The target is the plasmid stabilization system protein from Adhaeretor mobilis: MNWYLARDDEVSKRFAYAVDDAMNRILDNPDRFPLVCGNFRGCRITKFPYQIIYRFGKDFLRIQAVAHLSRRLGYWKKRR

The starting antibody Fv, with heavy (H:) and light (L:) chains each numbered sequentially, is: VH: EVQLQQSGPELVKPGASVKVSCKASGYTLTDSVIYWVKQNHGESLEWIAYIDPARRILFYNQKFQGKATVTLDKSSSTAFMHLNSLTSEDSAVYYCARRDKDFLFWGQGTLVTVSA VL: QAVVTQESALTTSPGETVTLTCRSSTGAVTTPNEVNWVQEKPDHLFSGLIGVKAKRMPGVPARFSGSLTGDKAVLTITGAQTEDEAIYFCALWFVLLGVFGGGTKLTVL

Predicted structure:
């Protein structure tokens, strides 16, 4: 999983804020976003070609990956 | 002042499991993000996972998915990290670290040695 | 997959000012949300030095300061002392990311 730890400060800040915004949208309604593979859901990160792959658990929202949209679905389910 | 006390060193055989504890002394663990870090052979540090009890979020470094499981016992203010199927590559010092608003407070470390 | 690079080793003398640097392999470290500096002394004694917004951790001597210079994060020790001989790690943090440098071994002779 590649994050934007880029040399351009502005892009890195925008990515961090976009990820945080996506996290807040998931937390507001964990069932809101579509299933993308099995029990995992995907929430697209606004203005970036990434999505947060997550599973809604009993006690905790488990983040599985921040996956690039062009990657094959399921490449991240190798582990629990 | 917040202090983190980790469980003592572990000497185990390959294939075994260990559970490292990290107990917060002070006010409350539920307001803090807890990070777990591996120190390989005296130098490099790797982030393993974090647990955010206030937001109820759990996130693992992909390298450690399936190897590490992180939990929190709110009643005892203790975070746990379970490492399974140990090999010699898992021999390391493991730290918990608690993020308070501006600062990151570290536990004293737990040495895990995997030896035949 | 970012790699954070630090000098592997530096040597200084008591009373001298030394700077340690921390740079991302994928680009400049211009303004991460957090830059943390951690000191490791013998027997795995890990102590936080510099936290968010370059704040010194409680009890850390004033000779330690953190800053950003150009495209990297910098730890400055103004007037190094023999007890400052240690390994220094930087950590770059974003919302879901934490990346550690390889550590700088500082020798004070």
């Amino acid at each position: 999983m590649n994050w934007y730890l880029a040399r351009d400060d502005e892009v890195s800040k925008r990515f961090a804020y976009a990820v945080d915004d996506a996290m807040n949208r998931i937390l507001d309604n964990p069932d809101r976003f579509p299933l993308v593979c099995g029990n995992f859901r995907g929430c697209r990160i606004t203005k970036f070609p990434y999505q947060i792959i997550y599973r809604f658990g009993k006690d905790f929202l488990r983040i599985q990956a921040v996956a690039h949209l062009s990657r094959r679905l399921g490449y991240w389910k190798k582990r629990r | 002042e917040v202090q983190l006390q980790q469980s003592g060193p572990e000497l185990v055989k390959p294939g075994a499991s260990v559970k490292v504890s990290c107990k917060a002394s002070g006010y409350t663990l539920t307001d803090s993000v807890i990070y777990w870090v591996k120190q390989n052979h005296g130098e490099s540090l790797e982030w393993i996972a974090y647990i955010d009890p206030a937001r109820r979020i759990l996130f693992y470094n992909q390298k450690f998915q399936g190897k590490a499981t992180v939990t929190l016992d709110k009643s005892s203010s203790t975070a746990f990290m379970h490492l399974n199927s140990l090999t010699s590559e898992d021999s390391a010092v493991y730290y918990c670290a608690r993020r308070d608003k501006d600062f990151l407070f570290w536990g004293q470390g737990t040495l895990v040695t995997v030896s035949a | 997959q970012a790699v954070v690079t630090q000098e592997s080793a530096l040597t200084t003398s008591p009373g001298e000012t030394v700077t340690l640097t921390c740079r991302s392999s994928t680009g400049a470290v211009t303004t991460p949300n957090e830059v943390n500096w951690v000191q490791e002394k013998p027997d795995h004694l890990f102590s936080g030095l510099i936290g968010v917004k370059a704040k010194r951790m409680p009890g850390v001597p004033a000779r330690f300061s953190g800053s950003l210079t150009g495209d990297k994060a910098v730890l400055t020790i103004t007037g190094a002392q023999t007890e400052d001989e240690a390994i220094y790690f930087c950590a770059l943090w974003f919302v879901l990311l934490g990346v550690f440098g390889g550590g700088t071994k500082l020798t004070v002779l």

All structures and outcomes here are computed predictions, not laboratory measurements.

## Mutant 1

Does L:T26W/L:A28E damage predicted binding? It does, and the starting design remains the incumbent. In CDR-L1, L:T26 only grazes target L5 and R7, and L:A28 grazes target A6 and R7. The mutant cannot be placed reliably, so whether bulk or charge is responsible stays open.

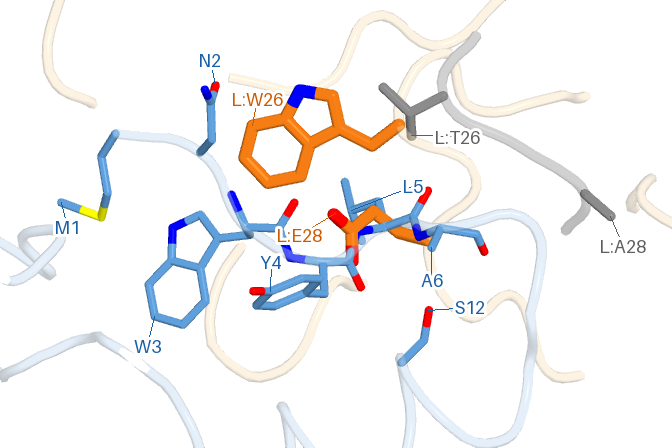
L:T26W/L:A28E is overlaid on the earlier pose near target W3, L5 and A6, with old side chains gray, new ones orange and target residues blue. Each close-up shows one of several predicted models, with close polar atoms joined by dashes; only those that persist from model to model count as bonds in the text.

## Mutant 2

Does L:T26L/L:V95S show enhanced predicted affinity over the incumbent? No, it is diminished. L:T26 is peripheral, while L:V95 in CDR-L3 rests against the target's helical A16. Serine may give up useful nonpolar contact, though no dependable structure shows this.

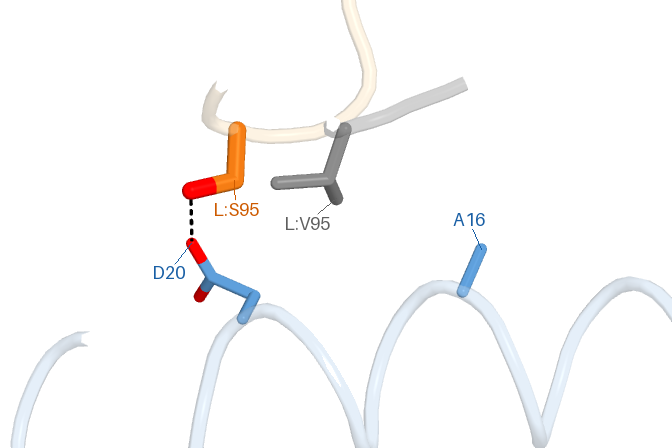
L:V95S is shown with target A16 and D20.

## Mutant 3

Is H:R56I/L:A28W expected to enhance affinity, reduce it or leave it alone? It is expected to reduce it. H:R56 in CDR-H2 lies against target F60 and hydrogen-bonds to the backbones of D59 and L61. Isoleucine cannot form side-chain hydrogen bonds, but the tryptophan could also be at fault, and the new contacts are uncertain.

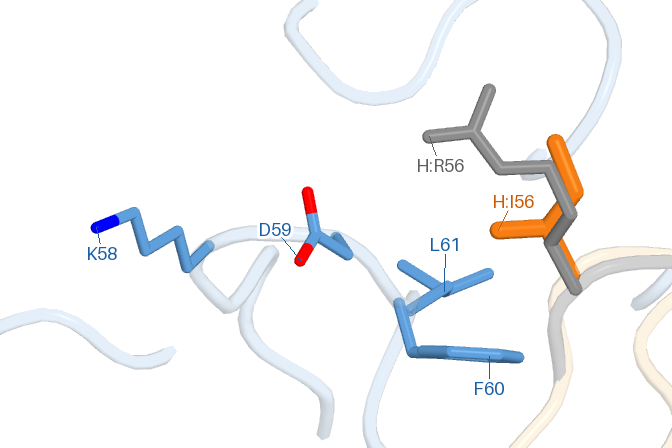
H:R56I is shown with target D59, F60 and L61.

## Mutant 4

Is H:I57L/L:L96H a poorer binder than the incumbent? Yes, it is predicted to be poorer. H:I57 meets target M23 and L27, while L:L96 meets target W3, V19 and M23. No trustworthy pose emerges, but polar histidine plausibly suits this greasy patch badly.

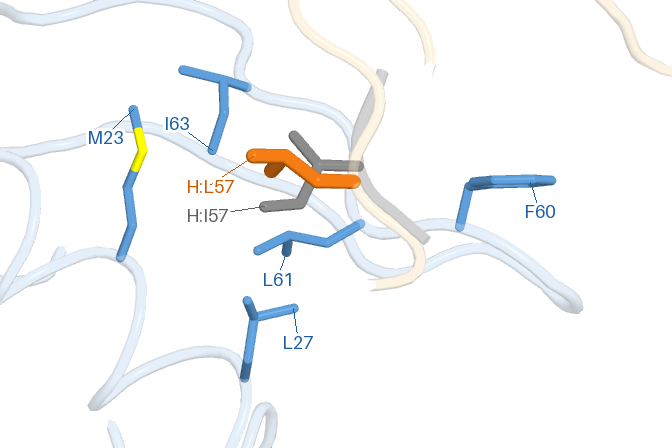
H:I57L is shown with target M23 and L27.

## Mutant 5

Does H:L58V/L:V95K still hold onto the target as well as before? Yes, about as well in the prediction, so the incumbent stays. H:V58 keeps leucine's contact with target F60 and its backbone hydrogen bonds to strand residues L61 and I63. L:K95 trades target A16 for Y17 and a salt bridge with D20. The pose shifts, adding packing elsewhere but breaking a hydrogen bond from H:Q65 to target Q64, so gains and losses may cancel.

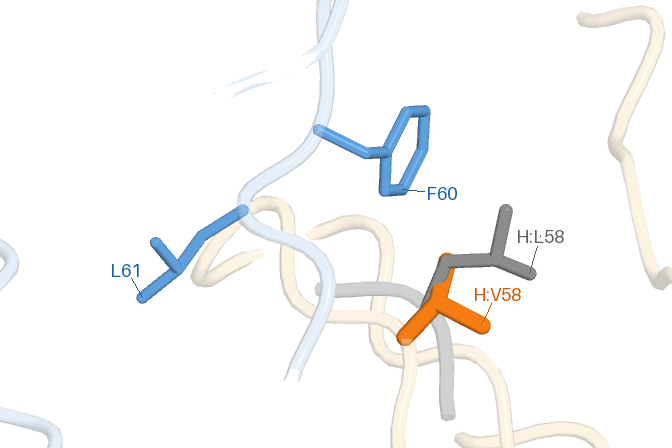
H:L58V is shown with target F60 and L61.

## Mutant 6

What happens to predicted affinity when L:T30I/L:L96I is introduced? It falls. L:T30 skirts target D8 and D9, an acidic spot that may disfavor isoleucine. L:I96 stays hydrophobic but branches differently from leucine, so shape could matter too. Without a reliable pose, both ideas are tentative.

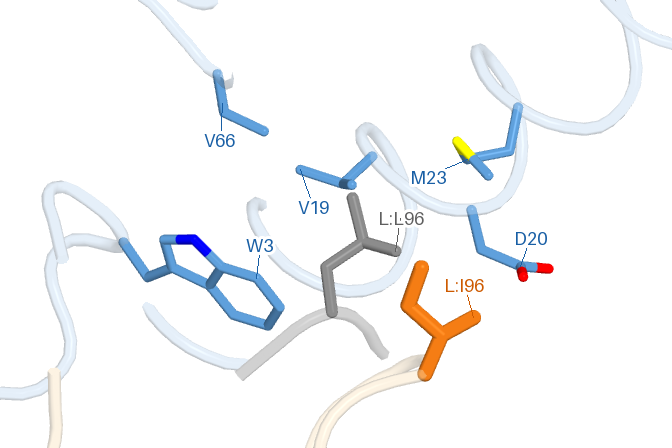
L:L96I is shown with target W3, V19 and M23.

## Mutant 7

Does H:L58Y/L:F94N damage binding? It does: predicted binding suffers badly, and the placement becomes uncertain. H:L58 pairs with the target strand beside F60, and L:F94 covers target L5. Tyrosine may crowd the pairing, or asparagine may supply too little hydrophobic surface.

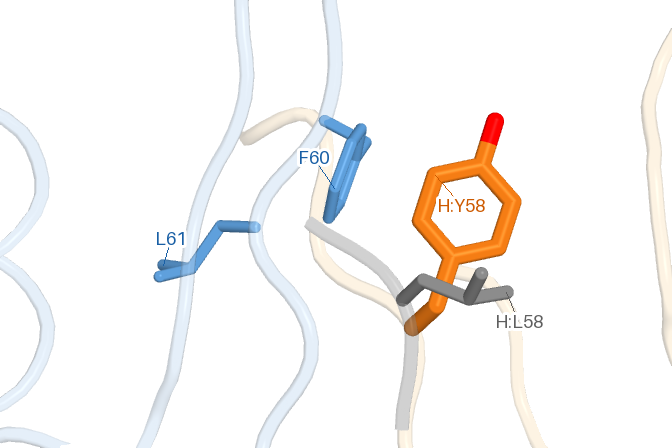
H:L58Y is shown with target F60 and L61.

## Mutant 8

Does H:D52I/H:R55H show enhanced computed affinity? No, it is greatly diminished. H:D52 only brushes target F60, but H:R55 forms a salt bridge with target D20 and a hydrogen bond to N24. Shorter, mostly neutral histidine probably cannot replace these, although the mutant's contacts are unresolved.

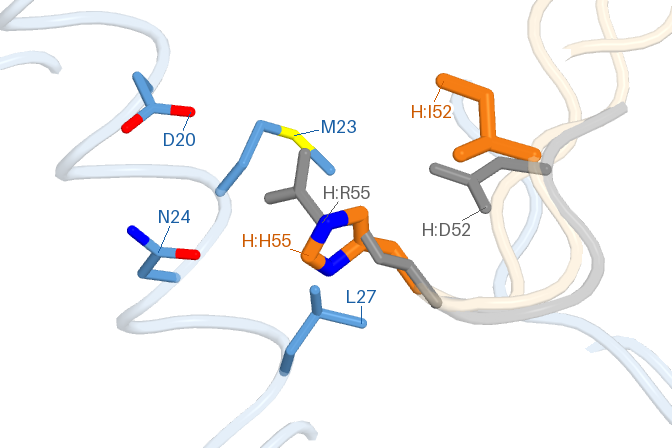
H:D52I/H:R55H is shown with target D20 and N24.

## Mutant 9

Is L:P32A/L:F94Y affinity-enhancing, reducing or neutral? It is predicted to be enhancing, and becomes the incumbent. L:P32 has no steady contact, whereas alanine settles against target S12 and K13. L:Y94 keeps target L5, adds S12 and F15, and hydrogen-bonds to the S12 backbone as the pose shifts. Both the added hydroxyl and a loop freed of proline may help.

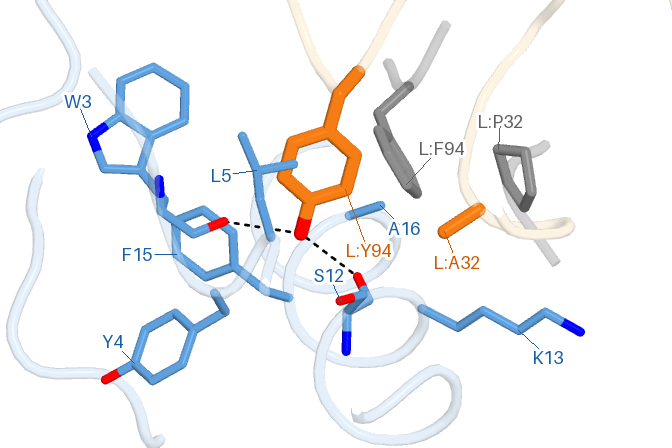
L:P32A/L:F94Y is shown with target L5, S12, K13 and F15.

## Mutant 10

Is H:P53A/H:I57F a poorer binder? No, it is modelled as a better one, and is carried forward. H:I57 now touches only target L27, while phenylalanine spans M23, L27, L61 and I63. The ring may fill hydrophobic space between helix and strand, outweighing contacts lost with target R79 and R80. H:A53, like the proline, hardly reaches target F60, but could act through loop shape.

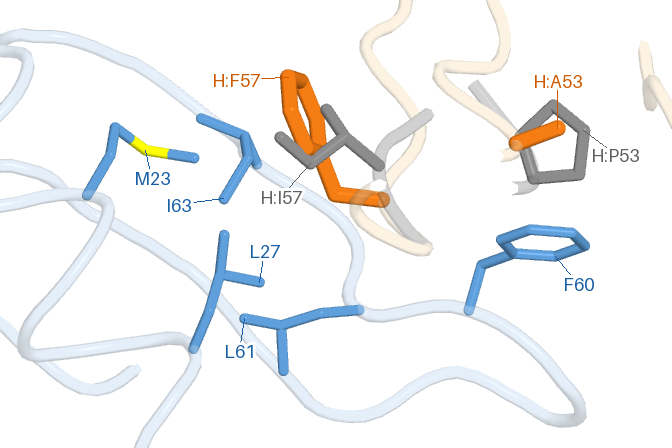
H:P53A/H:I57F is shown with target M23, L27, L61 and I63.

## Mutant 11

Does H:D52N/H:L58M hold onto the target as well as before? Yes, and even better by prediction, so it takes over. Methionine keeps leucine's packing against target F60 and R62 and the same backbone pairing, while H:N52 remains marginal to F60. The contacts do not explain the gain.

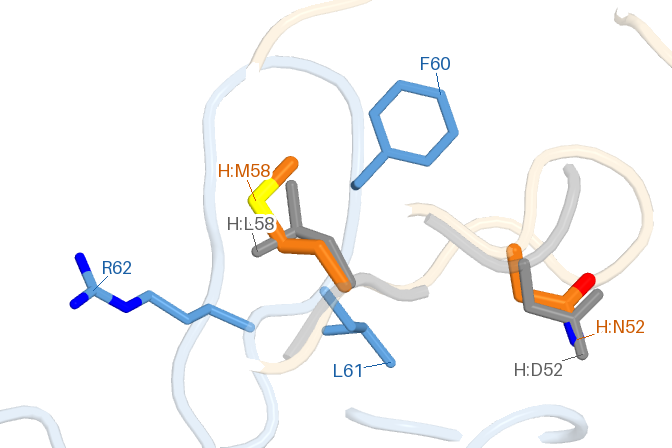
H:D52N/H:L58M is shown with target F60, L61 and R62.

## Mutant 12

What happens to modelled affinity with L:T31A/L:L96E? It falls sharply. Alanine removes the hydrogen bond from L:T31 to target K13. L:L96, by now only skimming target M23, I63 and V66, becomes a glutamate that contacts V66 and hydrogen-bonds to its backbone in a shifted pose. A charge in such nonpolar surroundings may cost more than that bond returns.

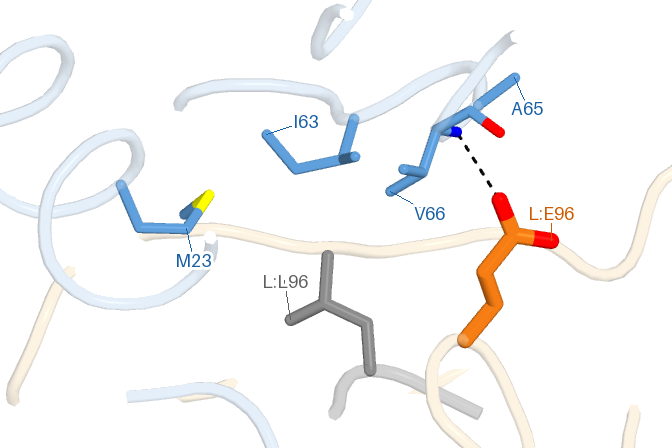
L:L96E is shown with target M23, I63 and V66.

## Mutant 13

Does H:R55Q/L:T31E damage predicted binding? Yes, it suffers. H:Q55 still touches target L27 but loses arginine's links to D20 and N24. L:E31 drops threonine's hydrogen bond to target K13 and finds no steady partner, despite its complementary charge. Either loss could account for the decline.

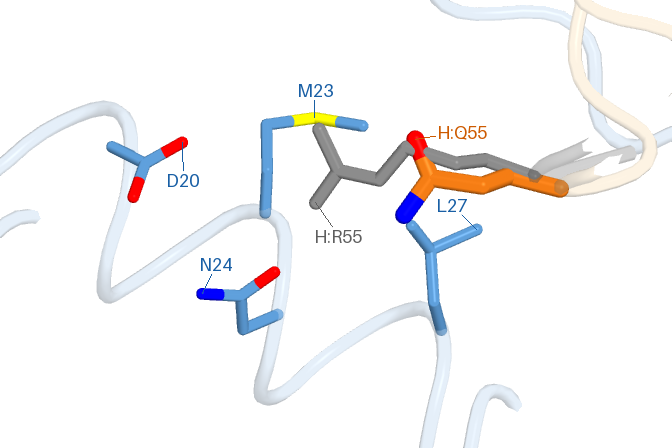
H:R55Q is shown with target D20, N24 and L27.

## Mutant 14

Does H:F57I/H:M58L show enhanced predicted affinity? No, restoring these starting residues diminishes it. H:I57 keeps target L27 but loses M23, L61 and I63. H:L58 retains the backbone pairing without methionine's contacts to target F60 and R62. This suggests that side-chain packing adds to what the pairing provides.

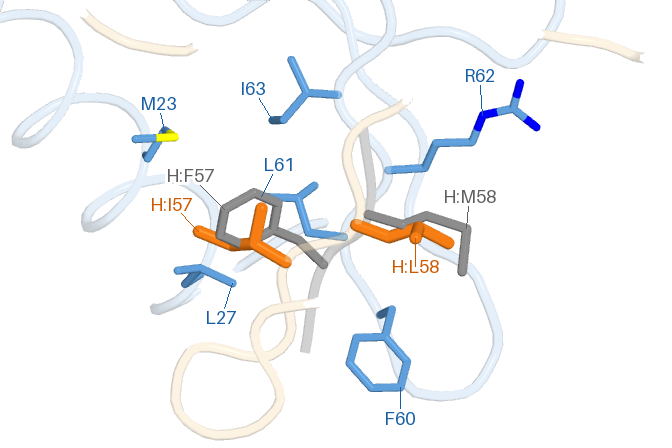
H:F57I/H:M58L is shown with target M23, L27, F60 and R62.

## Mutant 15

Is H:F59L/L:N33Y affinity-enhancing, reducing or neutral? It is computed to be enhancing, and is kept. H:L59 holds target I63 but gives up Q64. Where L:N33 only grazes target L5, tyrosine leans on W3, and neighboring L:T30 and L:T31 gain hydrogen bonds to target S12 and D9, respectively. A better-seated CDR-L1 is a plausible cause.

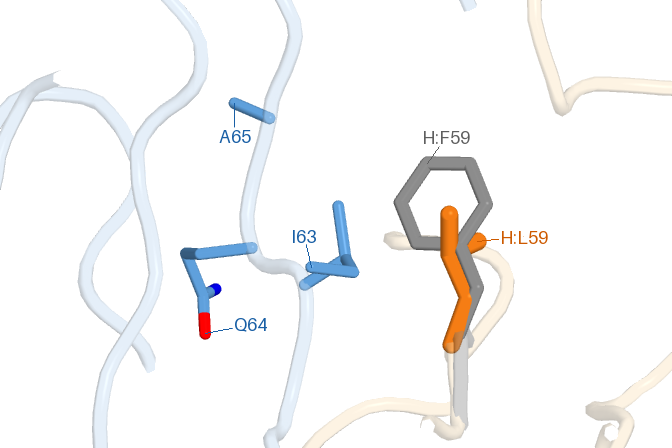
H:F59L is shown with target I63 and Q64.

## What the target favors

The best design, predicted to bind far better than the start, carries H:D52N/H:P53A/H:I57F/H:L58M/H:F59L and L:P32A/L:N33Y/L:F94Y: VH: EVQLQQSGPELVKPGASVKVSCKASGYTLTDSVIYWVKQNHGESLEWIAYINAARRFMLYNQKFQGKATVTLDKSSSTAFMHLNSLTSEDSAVYYCARRDKDFLFWGQGTLVTVSA VL: QAVVTQESALTTSPGETVTLTCRSSTGAVTTAYEVNWVQEKPDHLFSGLIGVKAKRMPGVPARFSGSLTGDKAVLTITGAQTEDEAIYFCALWYVLLGVFGGGTKLTVL

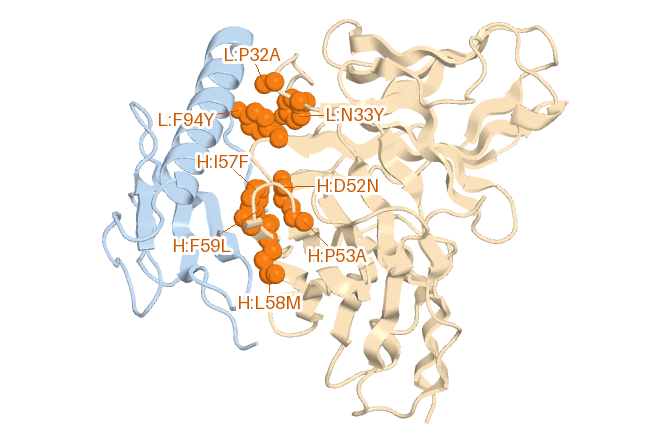
The final complex has the target in pale blue, the binder in pale orange and the side chains changed from the start as orange spheres.

The mutations all come in pairs, so individual preferences are inferred. In CDR-H2, the predictions favor backbone pairing of H:R56 and H:M58 with the target strand at L61 and I63. Around it they favor a long cation, H:R55, for target D20 and N24; an aromatic ring, H:F57, between helix and strand; and a flexible hydrophobic chain, H:M58, against target F60 and R62.

In the light chain, they favor small L:A32 against the target helix, hydrogen-bonding L:T30 and L:T31 near target D9 and S12, and aromatic L:Y33 and L:Y94 around target W3. Nonpolar L:V95 and L:L96 cover target A16, V19 and M23.

The predictions argue against shortening and neutralizing H:R55, removing the ring of L:Y94, or replacing L:L96, especially with a charged residue.